Client: The target is a DNA-binding protein from an unclassified Bradyrhizobium, possibly just one domain of it: MIDLIEGADGIAKFLFGEDTQRLRRQVYHLAESHDLPAFKIGNKLYARKARLAEWIEARENEAPSA

My starting antibody Fv has these heavy and light chains: VH: QVQLQESGPGLVKPSETLSLTCTVSGGSVSSGFYFWGWIRQPPGKGLEWIGSILGEENTFYNPSLKSRVTISVDTSKNQFSLKMNSMTAADTAVYYCARAIISVSSSDPSVLSYKINYWGQGTLVTVSS VL: QSALTQPPSVSGAPGQRVAISCTGSSANVELALNVHWYQQLPRTAPKLLIYGNKKRPSGVPDRFSGSQSGTSASLVITGLQPEDEADYFCQSREGSTVQPVFGTGTKVTVL

Predicted complex (target, then binder):
């Protein structure tokens, strides 16, 4: 329940340890091009920490992007 | 499948700028998912992270080196580069380029860390007159 | 300032067990929660050996294992073989950043 991350800034902080305008753009890119599991409520982006961890785990074992 | 190859001079004079390039094959430097980084190792000593770049514009630098380091990407050549100003004898080291990805802990999936899964062969840079 | 501390060296005879500790400061508990290990054979680049404290990449023998407890992580080599003679580095993150911090390194000598 409390694992909800609010905003692209929150997601950037979780993934990269930093929240900059450039990293927020990177979050949107990952959501569009690499299936980062985020969803919108109104105008705002949200993600679940557990879903982000699953998404990372699925990708960390491999494989260069072809 | 991913291969990384460092290129650049092996000898640099004191106070001059080091310029190294890493050529990436088997993957795209501009994917926006992987961190492309530089790590160095003085002879007989440990590893020191210099910095990395994510995508084309998101740079991360070791605070102790930040004032004299620049990392950039050339997507047309599928390369990323290191420039380090004001070289001294203390900067003599083997320089590695590397690819990293965010990784999760097996004990706490919310604790993330870089995992360096590909390393170049390394290139020795000596700073000497 | 705060680094991951490793013993400078450990040794063992072929077939024996050696363990390498990797300890962060108490102020950096997260430093020990997501640890990767690299093997550096003589005159070669490091390669990933263990990640996420205890996961093995494909091709790494099961005689290499990792664990974590408190502010410390450990790499264990069982059935020590002559080709395991190398330097071993732990690596994690510093504080809240995901950026890497390396341990001081451990030389494993096979007697």
């Amino acid at each position: 329940m409390i694992d909800l991350i609010e905003g692209a800034d929150g997601i950037a902080k979780f993934l990269f340890g930093e929240d900059t305008q450039r990293l927020r753009r990177q979050v949107y890119h990952l959501a569009e091009s690499h299936d980062l599991p985020a969803f919108k409520i109104g105008n705002k982006l949200y993600a679940r920490k557990a879903r982000l961890a699953e998404w990372i785990e699925a990708r960390e074992n491999e494989a260069p992007s072809a | 499948q991913v291969q990384l190859q460092e290129s650049g001079p092996g000898l640099v004079k004191p106070s001059e700028t080091l310029s190294l390039t890493c050529t990436v094959s088997g993957g795209s430097v501009s994917s926006g998912f992987y961190f492309w980084g530089w790590i160095r190792q003085p002879p007989g000593k440990g590893l020191e992270w210099i910095g990395s770049i994510l995508g084309e514009e998101n740079t991360f630098y070791n605070p102790s080196l930040k004032s004299r380091v620049t990392i950039s990407v050339d997507t047309s050549k599928n390369q990323f580069s290191l420039k380090m100003n004001s070289m001294t004898a203390a900067d003599t080291a083997v320089y590695y380029c590397a690819r990293a990805i965010i990784s999760v802990s097996s004990s706490d999936p919310s604790v993330l860390s870089y995992k360096i899964n590909y390393w170049g062969q390394g290139t020795l840079v000596t700073v000497s007159s | 300032q705060s680094a991951l501390t490793q013993p400078p060296s450990v040794s063992g005879a072929p077939g024996q067990r050696v363990a390498i500790s990797c300890t962060g400061s108490s102020a950096n508990v997260e430093l020990a929660l997501n640890v990767h290990w690299y093997q550096q054979l003589p005159r070669t680049a490091p390669k990933l050996l263990i990640y996420g404290n205890k996961k093995r990449p494909s091709g790494v023998p099961d005689r290499f294992s990792g664990s974590q407890s408190g502010t410390s992580a450990s790499l264990v080599i069982t059935g020590l073989q002559p080709e395991d003679e190398a330097d071993y580095f732990c690596q994690s993150r510093e504080g809240s950043t995901v950026q890497p911090v390396f341990g001081t390194g451990t030389k494993v000598t096979v007697l």

Where does it sit?

Consultant: It covers a largely helical surface. Target L15, F16, W55 and I56 offer hydrophobic side chains, flanked by basic R22 and R25 and acidic E57 and E60. The heavy CDRs make most of the contact. Numbering is sequential along each chain, and residues not marked heavy or light are the target's. Every structure and binding effect here is computed by a predictive model, not measured.

Client: What does heavy I102L do?

Consultant: It is predicted to bind better and becomes the incumbent, the design that further swaps build on. In CDR-H3, the isoleucine lies against L15, F16 and I56; leucine keeps L15 and I56 only. The contacts don't explain the gain, though moving the branch away from the backbone may ease the fit.

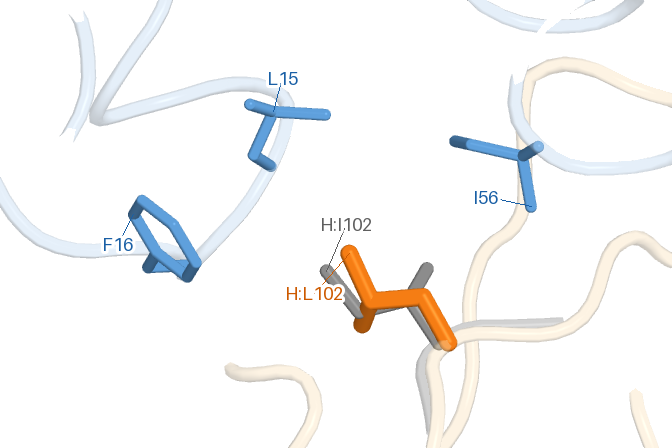
Heavy I102L beside L15, F16 and I56, with the old side chain gray, the new one orange and target residues blue. The close-ups each come from a single predicted structure, whose polar contacts are dashed; only those that persist from model to model count as bonds in the text.

Client: And heavy S103H, next door?

Consultant: The calculation strongly disfavors it. Histidine hydrogen-bonds to E60 as serine does, but heavy V104 and heavy K115 lose their hydrogen bonds to that glutamate. The larger ring probably disturbs how CDR-H3 settles around it.

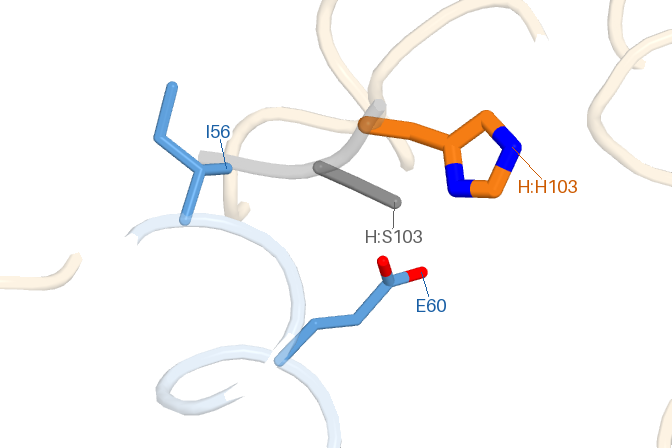
Heavy S103H with I56 and E60.

Client: How about heavy S110W + light Y51L?

Consultant: This variant is predicted to bind worse. In CDR-H3, tryptophan reaches D3, K49 and A50, whereas serine only grazes F14 and K49. In the light framework, leucine gives up most of the tyrosine's contact with E60, and the heavy S103 hydrogen bond to E60 also goes. Loosening there may outweigh the added surface, but the swaps can't be judged separately.

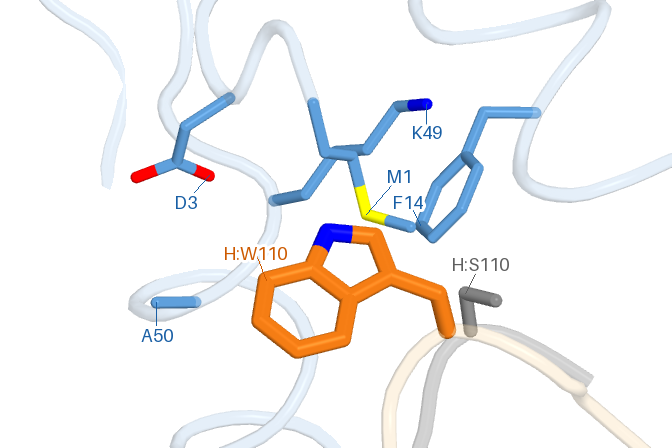
Heavy S110W with M1, D3, F14, K49 and A50.

Client: What about light S96N?

Consultant: The prediction is essentially unchanged, so the incumbent stays. This CDR-L3 position goes from brushing G17 to a main-chain hydrogen bond with it. Meanwhile heavy F60 leaves E18 and heavy L102 leaves L15, so gains and losses may cancel.

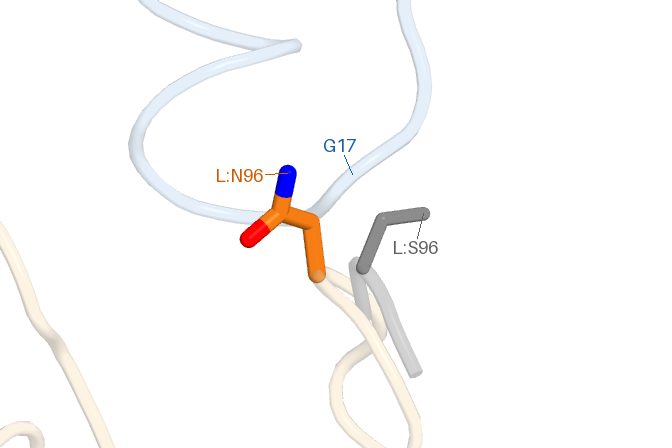
Light S96N beside G17.

Client: Heavy S31Q?

Consultant: It is computed to be neutral. The CDR-H1 serine hydrogen-bonds through its backbone to H29 and H34, while glutamine has no lasting target contact. Those bonds appear dispensable.

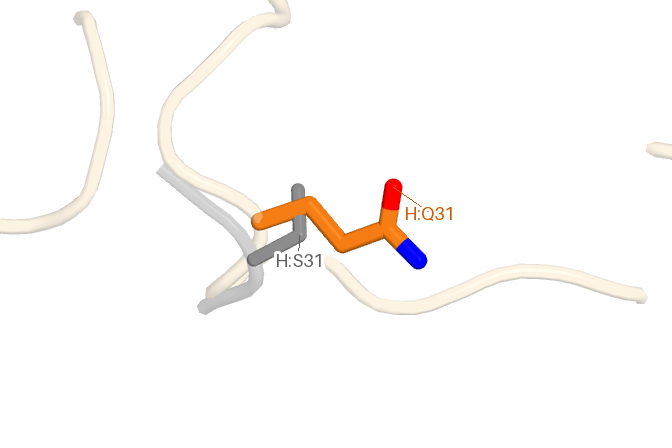
Heavy S31Q, with no target residue near enough to draw.

Client: What happens with light Y51F?

Consultant: The calculation shows no real preference, and tyrosine stays. Both rings rest against E60, which suggests the hydroxyl adds little.

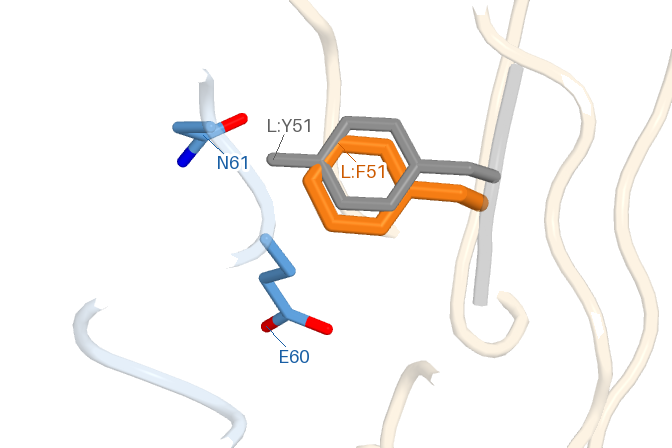
Light Y51F with E60 and N61.

Client: And heavy R99L + heavy L112I?

Consultant: The pair is favored by the calculation and joins heavy I102L in the incumbent. At the base of CDR-H3, arginine has no stable target contact, whereas leucine meets P64, a natural partner for a nonpolar side chain. Isoleucine keeps the old leucine's contacts with F14, L15 and I56. In CDR-H1, heavy S28 gains a main-chain hydrogen bond with S65. A closer hold on the target's tail may be the reason, though neither swap can take the credit alone.

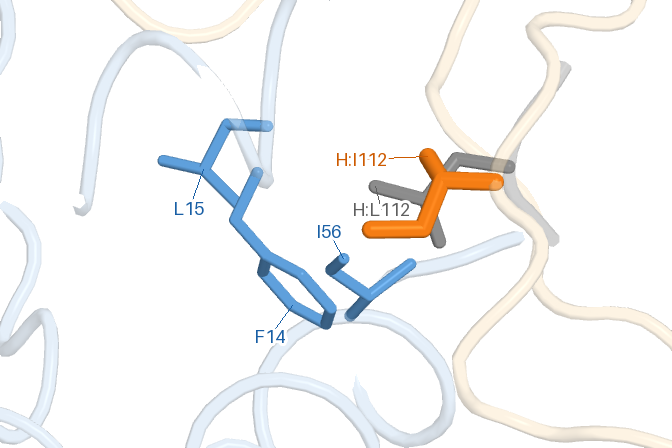
Heavy L112I against F14, L15 and I56.

Client: How does heavy Y34F + heavy Y118H fare?

Consultant: Predicted binding stays about level, so neither is kept. In CDR-H1, phenylalanine still lies along E62, A63 and P64 but lacks the tyrosine's hydrogen bonds to their backbone. In CDR-H3, histidine drops the contact with A63. Covering the tail may matter more than those individual links.

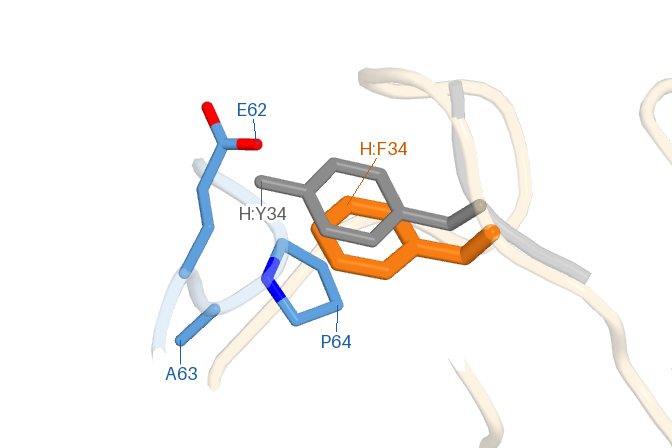
Heavy Y34F along E62, A63 and P64.

Client: Heavy G27H + heavy E57Q?

Consultant: That combination is computed to be unfavorable. Histidine leans on P64, where glycine only skims the tail, and neighboring heavy S28 loses its bond to S65. In CDR-H2, glutamine trades the glutamate's salt bridge with R25 for a backbone hydrogen bond to R22. Either a crowded tail or the missing negative charge could be responsible.

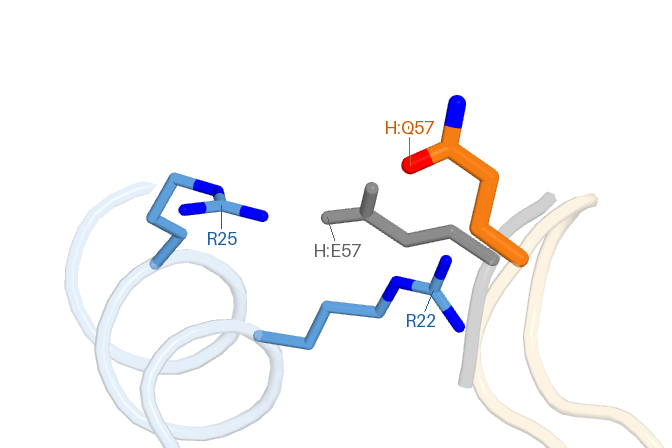
Heavy E57Q near R22 and R25.

Client: What does light Y51K give?

Consultant: It is predicted to bind worse. Lysine forms a salt bridge with E60, but the tyrosine's hydrogen bond to N61 goes, as does the bond from heavy K115 to the E60 backbone. Complementary charge seems a poor substitute for the ring.

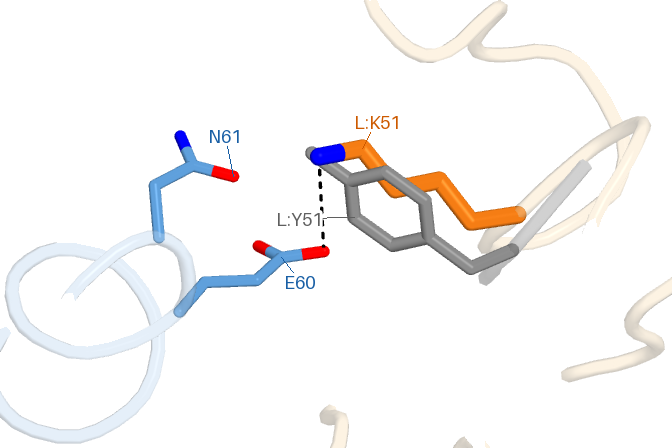
Light Y51K with E60 and N61.

Client: And heavy I101K + heavy I112E, both in CDR-H3?

Consultant: The calculation disfavors them. Lysine keeps the isoleucine's contact with E60 and adds a hydrogen bond to the R59 backbone. Glutamate holds on to F14 but loses L15 and I56. A charge facing that hydrophobic patch is a plausible cost, though the lysine may contribute.

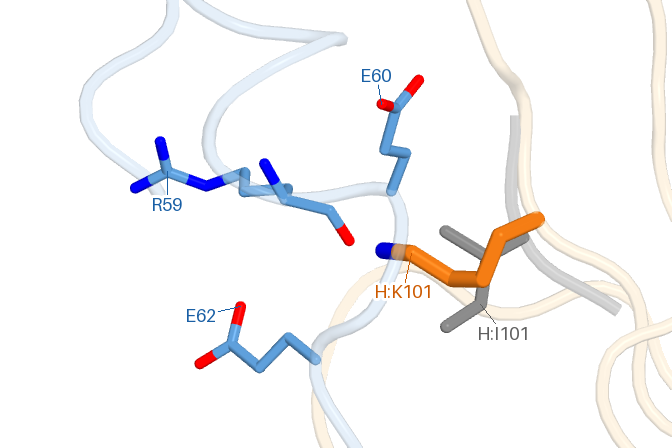
Heavy I101K with R59, E60 and E62.

Client: What about light Y51E?

Consultant: This swap is computed to be unfavorable. It gives up the tyrosine's contacts with E60 and N61 and puts a negative charge near E60. Repulsion may hurt, but since lysine also does worse while phenylalanine is tolerated, losing the aromatic ring is the likelier common cause.

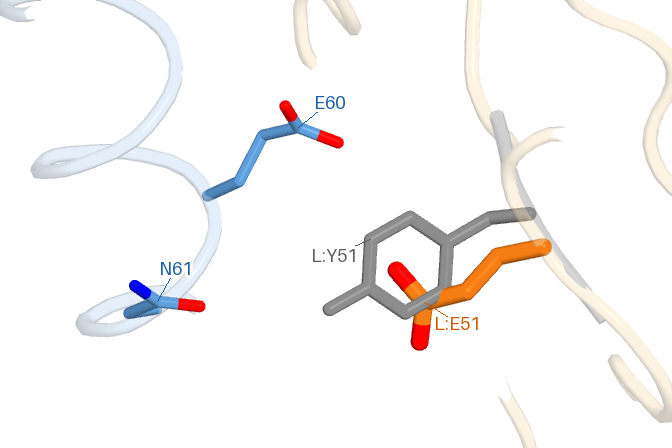
Light Y51E beside E60 and N61.

Client: Heavy F33R + heavy E57D?

Consultant: They make little difference to the prediction and are left out. In CDR-H1, arginine keeps the phenylalanine's contacts with H34, W55 and R59 but loses L30. It gains a salt bridge with E62, perhaps offset by nearby positive R59. The shorter aspartate still meets R22 but no longer pairs with R25, so that bridge does not look essential.

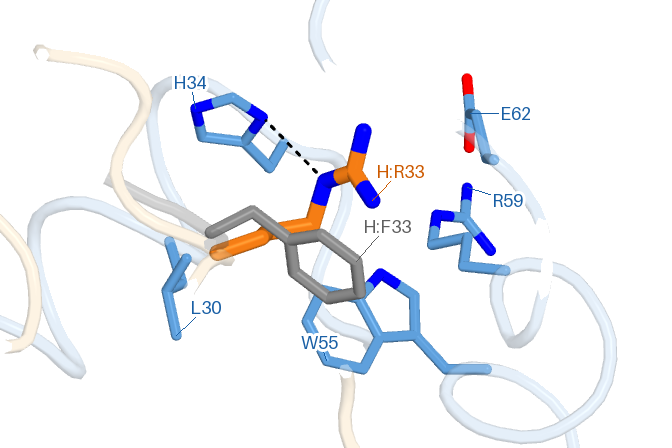
Heavy F33R among L30, H34, W55, R59 and E62.

Client: How about heavy Y34K + heavy I101N?

Consultant: The computed outcome is roughly a tie, leaving the incumbent in place. Lysine exchanges the tyrosine's broad contact with the tail for a salt bridge to E62. Asparagine stays against E60, like isoleucine, and adds hydrogen bonds to the R59 and E62 backbone. Heavy G32 loses its bond to Q26, so the new polar links may merely compensate.

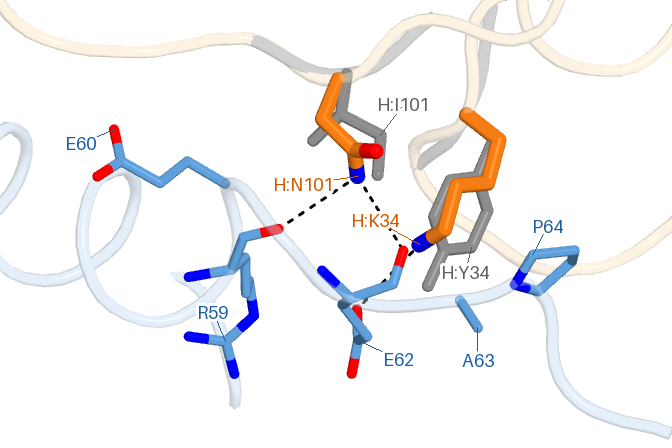
Heavy Y34K + heavy I101N with R59, E60, E62, A63 and P64.

Client: And heavy S103F?

Consultant: It is predicted to bind much worse. Phenylalanine touches E60 but cannot make the serine's hydrogen bond, while heavy L102 comes off I56 and heavy V104 off E57. Histidine keeps a bond to E60 and still suffers, so bulk is probably the shared problem.

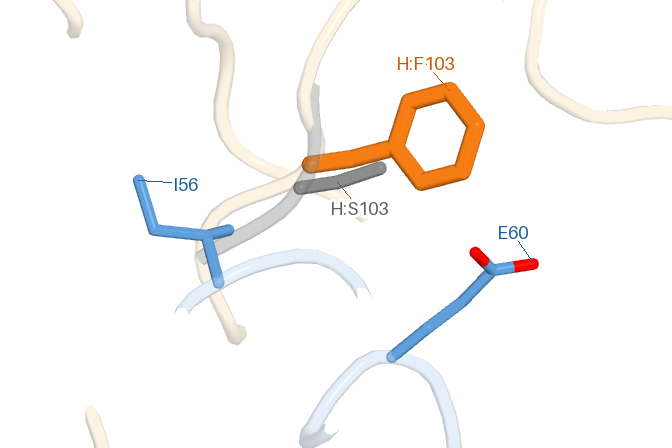
Heavy S103F with I56 and E60.

Client: What does heavy L99Y do?

Consultant: The calculation is about indifferent, and leucine stays. Both side chains sit against P64, so this spot appears to accept an aliphatic or an aromatic group.

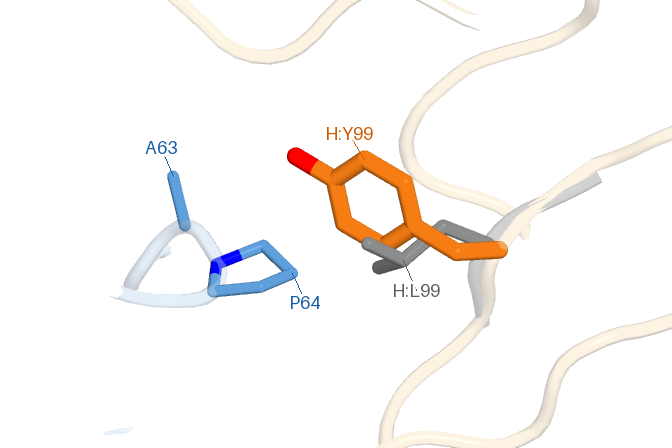
Heavy L99Y near A63 and P64.

Client: Which design comes out best overall?

Consultant: The incumbent with heavy R99L + heavy I102L + heavy L112I. It is predicted to bind far better than the start, with a confidently modelled interface. Its sequences are: VH: QVQLQESGPGLVKPSETLSLTCTVSGGSVSSGFYFWGWIRQPPGKGLEWIGSILGEENTFYNPSLKSRVTISVDTSKNQFSLKMNSMTAADTAVYYCALAILSVSSSDPSVISYKINYWGQGTLVTVSS VL: QSALTQPPSVSGAPGQRVAISCTGSSANVELALNVHWYQQLPRTAPKLLIYGNKKRPSGVPDRFSGSQSGTSASLVITGLQPEDEADYFCQSREGSTVQPVFGTGTKVTVL

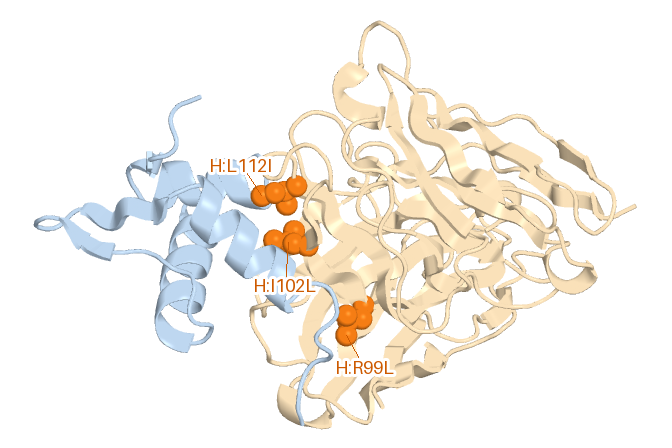
The whole final complex, target pale blue and binder pale orange, with side chains that differ from the start as orange spheres.

Client: So what does this target want from a binder?

Consultant: The predictions favor nonpolar cover for F14, L15 and I56, supplied by heavy L102, heavy V104 and heavy I112, while heavy F35 and heavy L54 cover F16. Around E60 they favor a small residue at heavy 103, where serine also donates a hydrogen bond, and an aromatic ring at light 51. Toward P64, leucine or tyrosine suits heavy 99. Heavy 31, 33 and 34 and light 96 look more forgiving.

They argue against bulky rings at heavy 103 and either charge at light 51. More tentatively, because the evidence comes from paired swaps, avoid charging heavy 112, enlarging heavy G27 or removing the acid at heavy 57. An extra salt bridge or hydrogen bond is no guarantee of better predicted binding.